Editing a nanobody against heterogeneous nuclear ribonucleoprotein h3

The surface this nanobody covers is a patch of loops and neighboring strands on heterogeneous nuclear ribonucleoprotein h3 from Pentapetalae, where aromatic side chains lie among charged ones.

The target sequence, possibly a single domain: MPKSFDRKEASEPTPVLQMRGLPFSSGRNNISDVFKNLTLPKDAIHITCNFEGRPIGEAFVEFASEEDAKAALAKDRRTLGSRYIELFPSSSEELNEATSRGQ

The starting nanobody: QVQLQESGGGLVQPGSSLRLSCAASGFTFDDYDMHWVRQAPGKGPEWVSSIESIDGGTNYATSVKGRFSISRDNPSKTLYLQMNSLRPEDSAVYYCAADKYDERGYYSDDSSYRGQGTQVTVSS

Co-folded model of the target and the binder:
């Protein structure tokens, strides 16, 4: 079986993208609609807040596979409402740092 | 000269309502996202609510959701916070803040403004 066995066995990190340019009013439903042609894992969407607890227009999205993340990243940049959003490759380490630093 | 001037604070009993105002000048108000942030003595600042420039979308901290309502009036360049069902833990100095996305969707401290605050005290 061709796969990266040395990385996987336990609960390995899922592939992650960072989103930027989000409206502050964006909820998880708004973000999931950007990726409606993909099946996201449960609790895949993590909205980033600054040290005051304010949403800062960023989010991290976990995907079920690297293939799904690559498909999502390869799609054109999207508008959400009237904003132009951008997607960037990321990691579970960046996700964990962003979500654990509430201040 | 950028100015954000908060008003409407005061001393009230629990369960009361207050409406805060923030008069803005010296920048293009319509282009800025607006925020309320509060700070109680000896604590760090705590975000309360935001309202977006583009579509008027709002968001609230979980501690105030359902009790507080943010709004803006672009012609008068004024931001509001309607605070209902006030609790002692809402006591703080309330600050009006403004910032603006850059072209790539980031906020920058260089383009953010904050007022001097108005005191809200909820005490029985």
């Amino acid at each position: 079986m061709p796969k990266s066995f040395d990385r996987k066995e336990a609960s390995e990190p899922t592939p992650v993208l960072q989103m930027r340019g989000l409206p502050f009013s964006s909820g998880r439903n708004n973000i999931s609609d950007v990726f409606k042609n993909l099946t996201l894992p449960k609790d895949a969407i993590h909205i980033t807040c600054n040290f005051e607890g304010r949403p800062i227009g960023e989010a991290f999205v976990e995907f079920a596979s690297e293939e799904d993340a690559k498909a999502a990243l390869a799609k054109d940049r999207r508008t959400l409402g009237s904003r132009y959003i951008e997607l960037f490759p990321s990691s579970s380490e960046e996700l964990n740092e962003a979500t654990s630093r509430g201040q | 000269q950028v100015q954000l001037q908060e008003s409407g604070g005061g001393l009230v009993q629990p369960g009361s309502s207050l409406r805060l105002s923030c008069a803005a000048s010296g920048f293009t108000f319509d282009d800025y996202d607006m925020h309320w942030v509060r700070q109680a003595p000896g604590k760090g600042p705590e975000w309360v609510s935001s309202i977006e420039s583009i579509d008027g979308g709002t968001n609230y901290a979980t501690s105030v959701k359902g009790r507080f309502s943010i709004s803006r009036d672009n012609p008068s360049k004024t931001l509001y916070l309607q605070m209902n069902s006030l609790r002692p833990e809402d006591s703080a100095v309330y600050y009006c803040a403004a910032d603006k996305y850059d072209e790539r969707g980031y906020y920058s401290d260089d383009s953010s403004y904050r007022g001097q605050g108005t005191q809200v005290t909820v005490s029985s």

All structures and outcomes here are computed, and none is measured. Numbering is sequential along each chain, without an antibody numbering scheme.

At the start, the binder's three variable loops, CDR1, CDR2 and CDR3, gather around target Phe24, while its framework meets the target loop from Phe51 to Pro55. Each round edits the working design, meaning the best design so far.

Round 1 makes Asp33Trp in CDR1, where the aspartate rests against target Phe24 and forms a salt bridge with target Arg83. The variant shows a loss of predicted affinity. It has no reliably modelled placement, so its contacts are unknown, but the bulky indole may crowd Phe24 while removing a favorable charge. Asp33 stays.

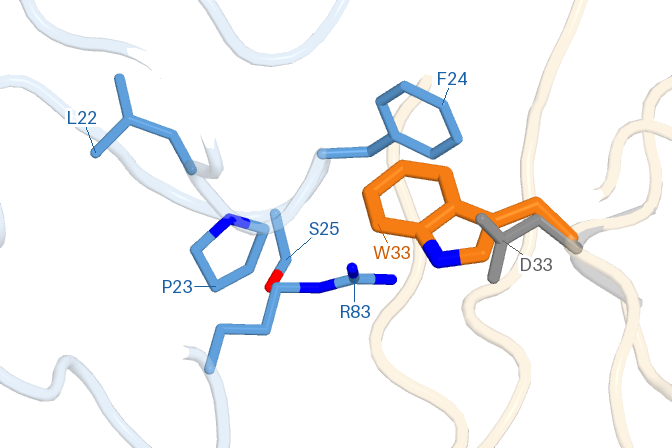
Asp33Trp overlaid on the earlier pose near target Phe24 and Arg83, with the old side chain gray, the new one orange and target residues blue. The close-ups each come from a single predicted structure, whose polar contacts are dashed; the description keeps to bonds found in a majority of the models.

Round 2 tries His35Val in CDR1. The histidine touches target Phe24 and Arg54 and hydrogen bonds to the latter. The computed verdict is that binding worsens. No dependable pose emerges. Valine is shorter and its side chain cannot hydrogen bond, so it probably fails to span the two target residues. The edit is dropped.

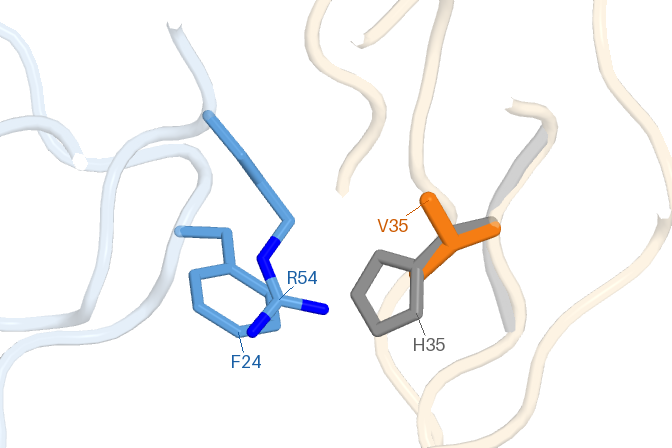
His35Val overlaid on the earlier pose, beside target Phe24 and Arg54.

Round 3 brings Glu52Gln to CDR2. The binder's glutamate lies against target Pro23 and Phe24 and hydrogen bonds to the backbone of target Phe24 and Ser25. This variant is expected to leave the binder less able to bind, and its placement is uncertain. Since glutamine is nearly the same size, the negative charge probably matters. Glutamate is retained.

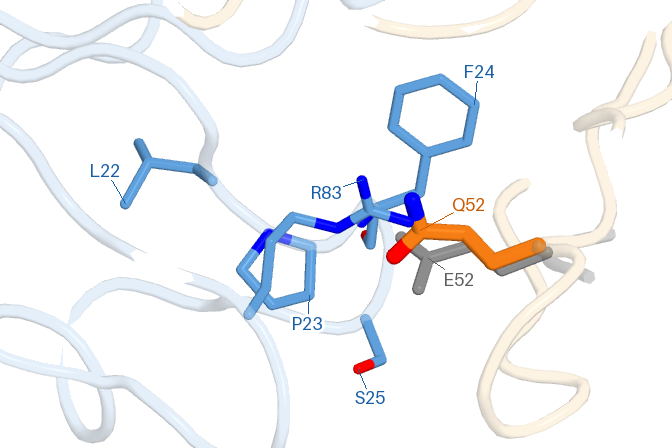
Glu52Gln with target Pro23, Phe24, Ser25 and Arg83.

Round 4 makes Arg104Leu in CDR3, where the arginine only grazes target Glu86. The predicted interface is about as good as that of the working design. Leucine brushes target Arg77 and Tyr84, apparently trading one marginal contact for others. A tie leaves the working design unchanged.

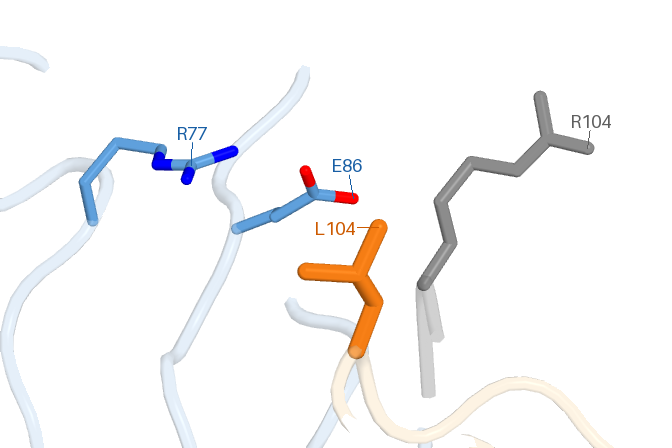
Arg104Leu with target Arg77 and Glu86.

Round 5 tries Glu52Leu, replacing the binder glutamate that holds the target loop from Pro23 to Ser25. The result is a large loss of predicted affinity, with no trustworthy pose. Leucine gives up both charge and side-chain hydrogen bonding, which may explain why it fares worse than glutamine. It is discarded.

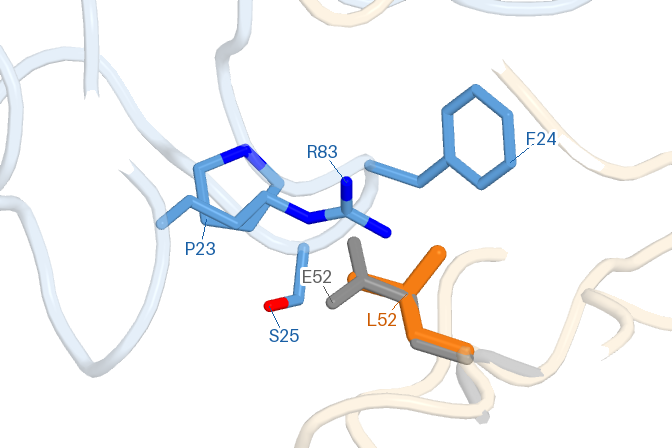
Glu52Leu overlaid on the earlier pose, near target Pro23, Phe24, Ser25 and Arg83.

Round 6 makes Asn59Phe in CDR2, where the asparagine hydrogen bonds to the backbone of target Phe24. Predicted binding worsens, and the binder cannot be placed with confidence. A phenyl ring cannot replace that bond and might leave a backbone group buried without a partner. Asn59 stays.

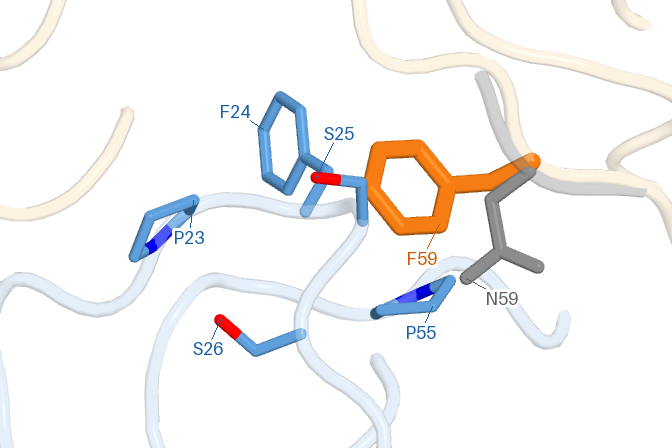
Asn59Phe overlaid on the earlier pose, near target Phe24, Ser25 and Pro55.

Round 7 introduces Tyr107Val in CDR3, where the tyrosine sits against target Phe24 and Ile56. The variant is expected to leave the binder better able to bind. Valine keeps both contacts. Elsewhere, binder Asp55 gains a hydrogen bond to target Ser82, and binder Gly105 gains one, backbone to backbone, with target Gly21. The smaller side chain may let the loops settle closer. Tyr107Val enters the working design.

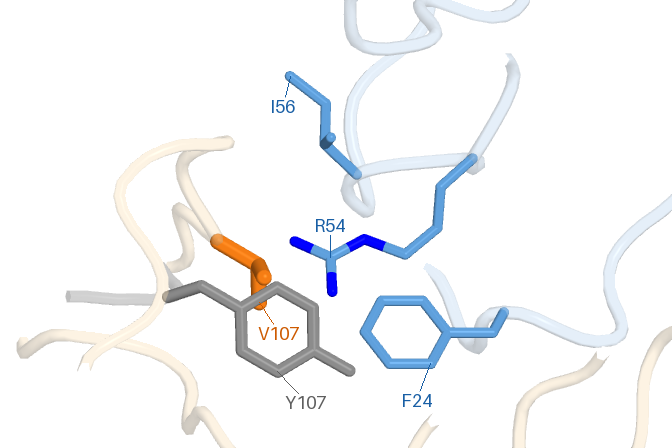
Tyr107Val with target Phe24, Arg54 and Ile56.

Round 8 tries Asp109Leu in CDR3. The aspartate makes only glancing contact with target Asn50, Phe51 and Arg54. The modelled interface is roughly equal to that of the working design. Leucine finds no lasting partner, although binder Tyr101 now touches target Gly57. Position 109 seems peripheral, and the edit is not kept.

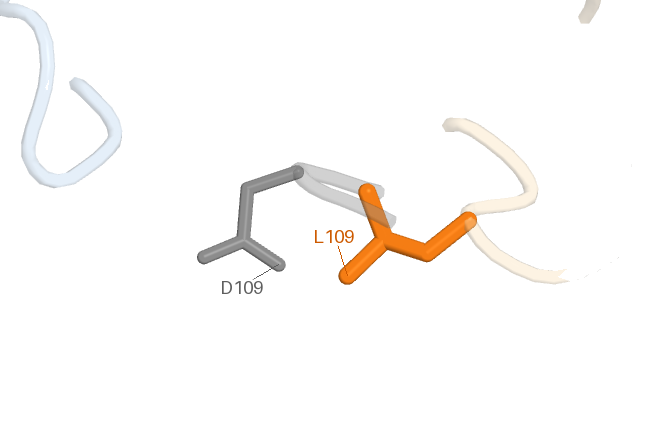
Asp109Leu with the old binder overlaid on the new pose and no target residue near enough to draw.

Round 9 makes Gly105Val in CDR3, at the glycine whose backbone bonds to that of target Gly21. Predicted affinity falls sharply, and no reliable pose is found. Glycine allows close approaches and backbone angles that branched valine resists, so the edit may distort the loop. Gly105 stays.

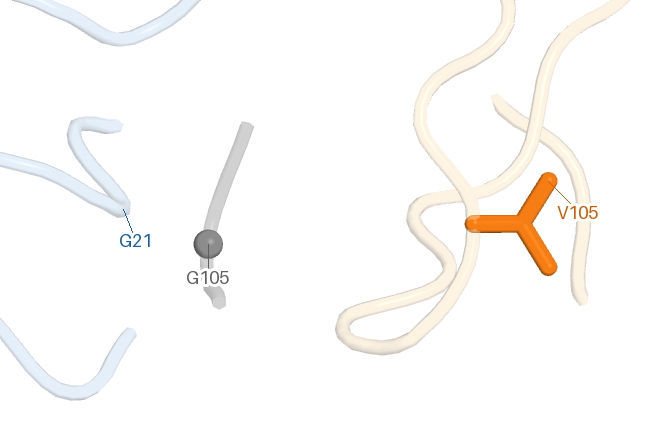
Gly105Val overlaid on the earlier pose, beside target Gly21.

Round 10 tries Ser50Gln in CDR2, where the serine lightly brushes target Phe24 and Arg54. The computed verdict is much worse binding, with the placement unresolved. There may simply be no room for glutamine. A residue that makes little contact can still matter by being small, and Ser50 is retained.

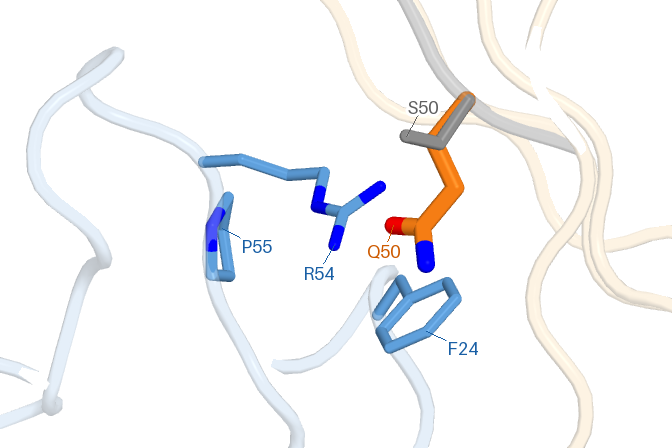
Ser50Gln overlaid on the earlier pose, near target Phe24, Arg54 and Pro55.

Round 11 makes Tyr101Arg in CDR3. The tyrosine contacts target Gly21, Phe24 and Arg83 and hydrogen bonds to the backbone of target Leu22. The variant is predicted to leave the binder far better able to bind. Arginine preserves the Leu22 bond and the contacts with Phe24 and Arg83, despite sharing the latter's positive charge. Binder Tyr106 gains contact with target Gly21 and switches its hydrogen bond from target Arg20 to Glu86, while binder Gly105 loses its backbone bond. A flexible side chain may permit a better arrangement of the whole loop. The working design now carries Tyr101Arg+Tyr107Val.

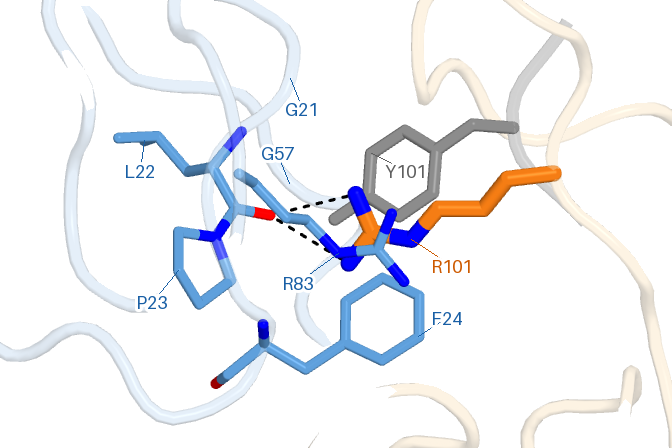
Tyr101Arg with target Gly21, Leu22, Phe24 and Arg83.

Round 12 tries Ile54Leu in CDR2, where the isoleucine leans on target Ser82 and Arg83. The predicted interface is on a par with that of the working design. Leucine makes the same contacts, suggesting that either shape fits. Binder Asp33 loses its salt bridge to target Arg83 without evident net cost. Ile54 stays.

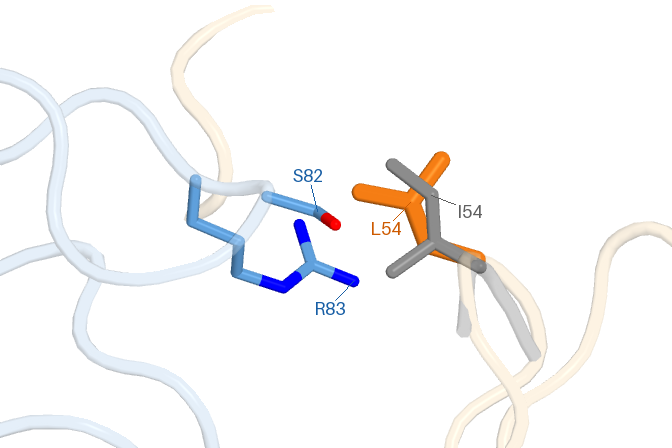
Ile54Leu with target Ser82 and Arg83.

Round 13 makes Tyr106Phe in CDR3. The tyrosine lies against target Arg20 and Gly21 and hydrogen bonds to target Glu86. Predicted affinity drops. Phenylalanine keeps only the Arg20 contact, and binder Val107 loses its hold on target Phe24 and Ile56. The missing hydroxyl probably helps position this stretch of loop. The edit is rejected.

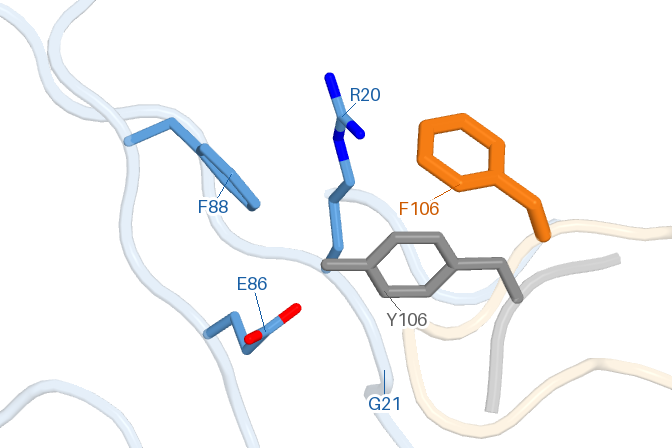
Tyr106Phe with target Arg20, Gly21, Glu86 and Phe88.

Round 14 tries Thr58Ile in CDR2, where the threonine just reaches target Ser25. Computed binding worsens. Isoleucine makes the same faint contact, so the contacts do not explain the result. Thr58 stays.

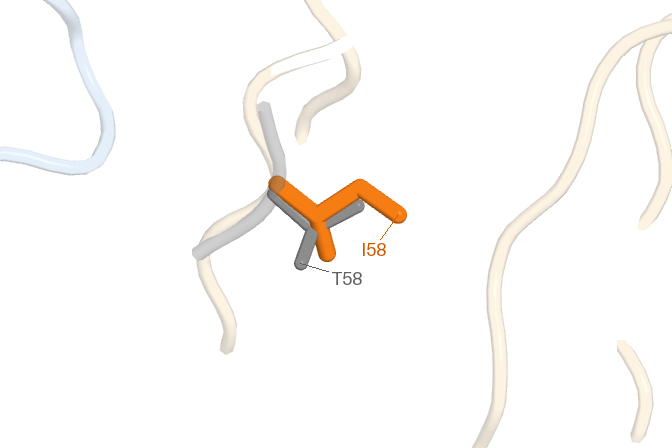
Thr58Ile, with no target residue near enough to draw.

Round 15 makes His35Ala, removing the CDR1 ring that touches target Phe24 and bonds to target Arg54. The binder is expected to be far less able to bind. Alanine has no persistent target contact. Binder Arg104 also loses a salt bridge that it makes with target Glu86 in the working design, and binder Tyr106 leaves target Gly21. As with valine, a short nonpolar side chain probably leaves a gap. His35 is kept.

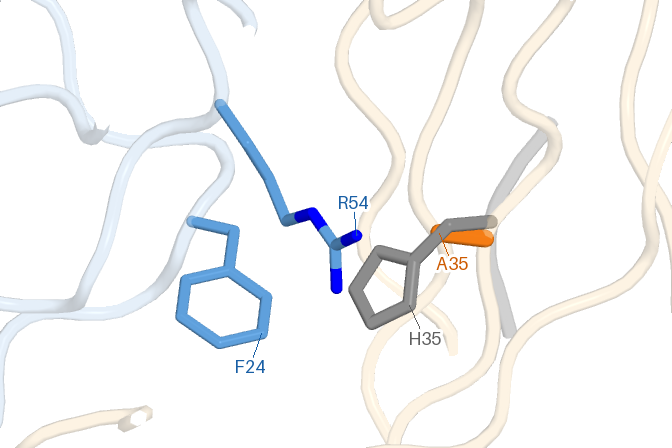
His35Ala with target Phe24 and Arg54.

Round 16 tries Val107Tyr, restoring the original residue where valine meets target Phe24 and Ile56. The predicted interface is worse than that of the working design. Tyrosine touches the same residues, so contacts alone give no reason, but the result agrees with round 7 in suggesting that less bulk fits better. Val107 stays.

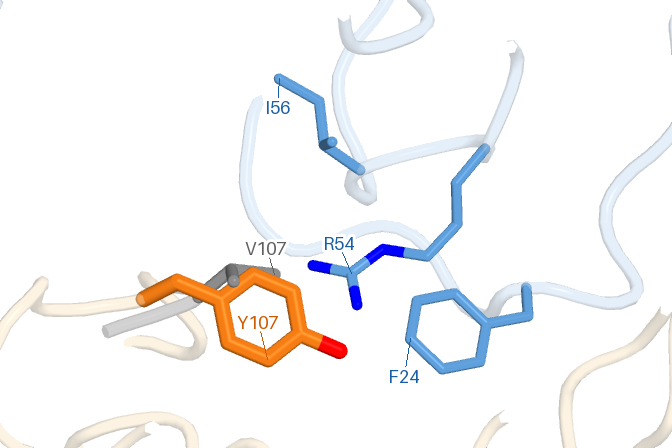
Val107Tyr with target Phe24, Arg54 and Ile56.

Round 17 makes Arg101Trp. The binder's arginine bonds to the backbone of target Leu22 and lies against target Phe24 and Arg83. The loss of predicted affinity is large. Tryptophan touches target Gly21, Leu22, Phe24, Gly57 and Arg83 but lacks the backbone bond. Binder Arg104 and Tyr106 lose their links to target Glu86, and Tyr106 also leaves Gly21. Broad packing apparently cannot replace these interactions or the Leu22 bond that both tyrosine and arginine supply. Arg101 is retained.

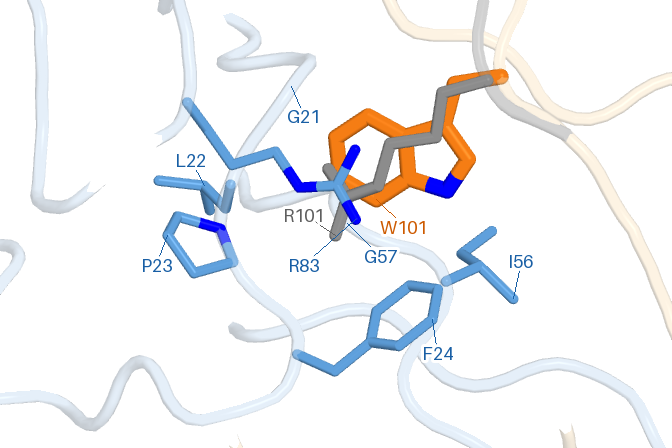
Arg101Trp with the old binder overlaid on the new pose, near target Gly21, Leu22, Phe24 and Arg83.

Round 18 tries Tyr106Asn, replacing the binder tyrosine that spans target Arg20, Gly21 and Glu86. The computed verdict is weaker binding. Asparagine still touches Arg20 but hydrogen bonds to target Glu58 instead of Glu86. Taken with phenylalanine, this suggests that the position needs the ring's reach and the hydroxyl together. Tyr106 stays.

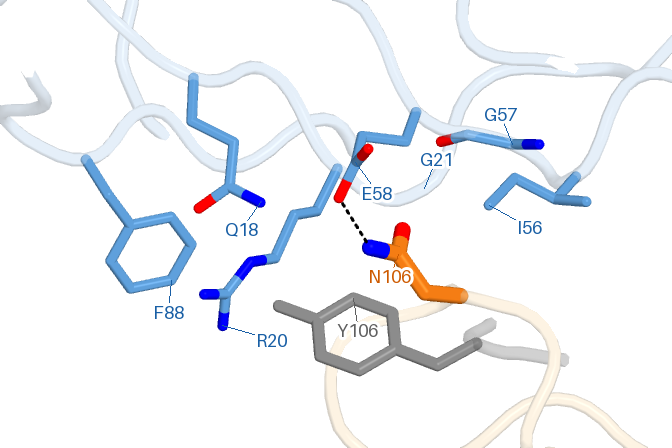
Tyr106Asn with target Arg20, Gly21 and Glu58.

Round 19 makes Glu52Asp. The binder's glutamate now touches target Pro23 and Phe24, bonds to the Phe24 backbone and forms a salt bridge with target Arg83. The variant is expected to bind less well. Of those contacts, aspartate keeps only the salt bridge. Binder Ser50 gains packing against Phe24, but binder Asp55 leaves target Ser82, and binder Tyr106 trades target Gly21 and Glu86 for a hydrogen bond to Arg20. Length therefore seems to matter as well as charge, and glutamate stays.

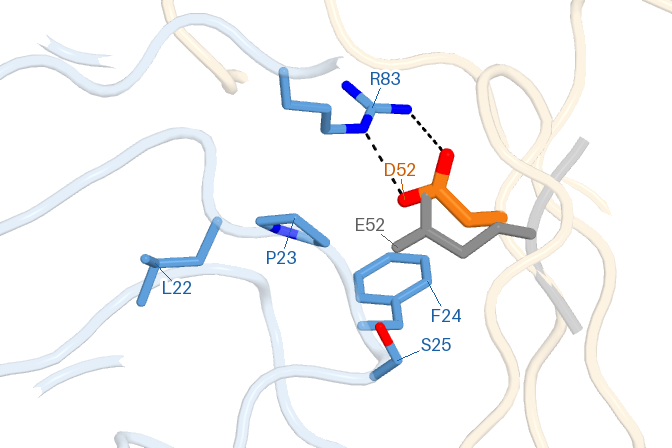
Glu52Asp with target Pro23, Phe24, Ser25 and Arg83.

The best design overall is Tyr101Arg+Tyr107Val. It is predicted to bind far better than the starting nanobody, with moderate confidence in its modelled interface.

Its sequence: QVQLQESGGGLVQPGSSLRLSCAASGFTFDDYDMHWVRQAPGKGPEWVSSIESIDGGTNYATSVKGRFSISRDNPSKTLYLQMNSLRPEDSAVYYCAADKRDERGYVSDDSSYRGQGTQVTVSS

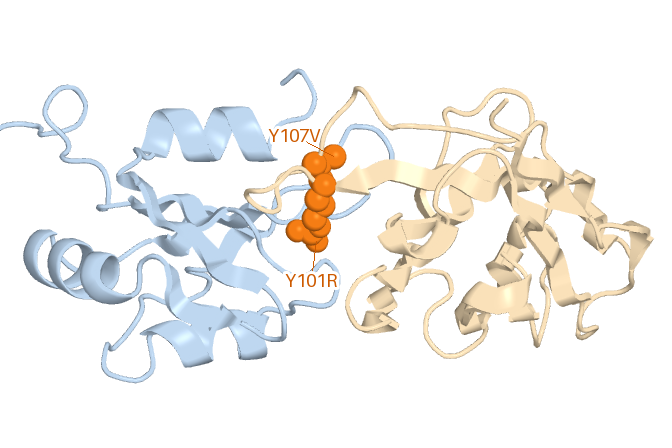
The final complex, with the target pale blue, the binder pale orange and the side chains from Tyr101Arg+Tyr107Val as orange spheres.

The predictions favor a binder that surrounds target Phe24 while satisfying the backbone and charged groups nearby. In the binder, that means aspartate at 33 near target Arg83, histidine at 35 reaching target Phe24 and Arg54, glutamate at 52 for both charge and length, and asparagine at 59 for the Phe24 backbone. In CDR3 they favor arginine at 101 bonding to the backbone of target Leu22, tyrosine at 106 reaching target Glu86, and a compact valine at 107 against target Phe24 and Ile56.

The modelled interface also rests on residues that no edit tests. Binder Val37, Pro45 and Trp47 cover the target loop from Phe51 to Pro55, while binder Asp99 and Arg114 form salt bridges with target Arg54 and Glu52, respectively.

Leucine is tolerated without predicted gain at binder positions 54, 104 and 109, though 104 is tested before its salt bridge forms. The predictions argue against added bulk at binder positions 33, 50 and 105, against isoleucine at 58, and against trading the hydrogen-bonding side chains at 35, 52, 59, 101 and 106 for more hydrophobic ones.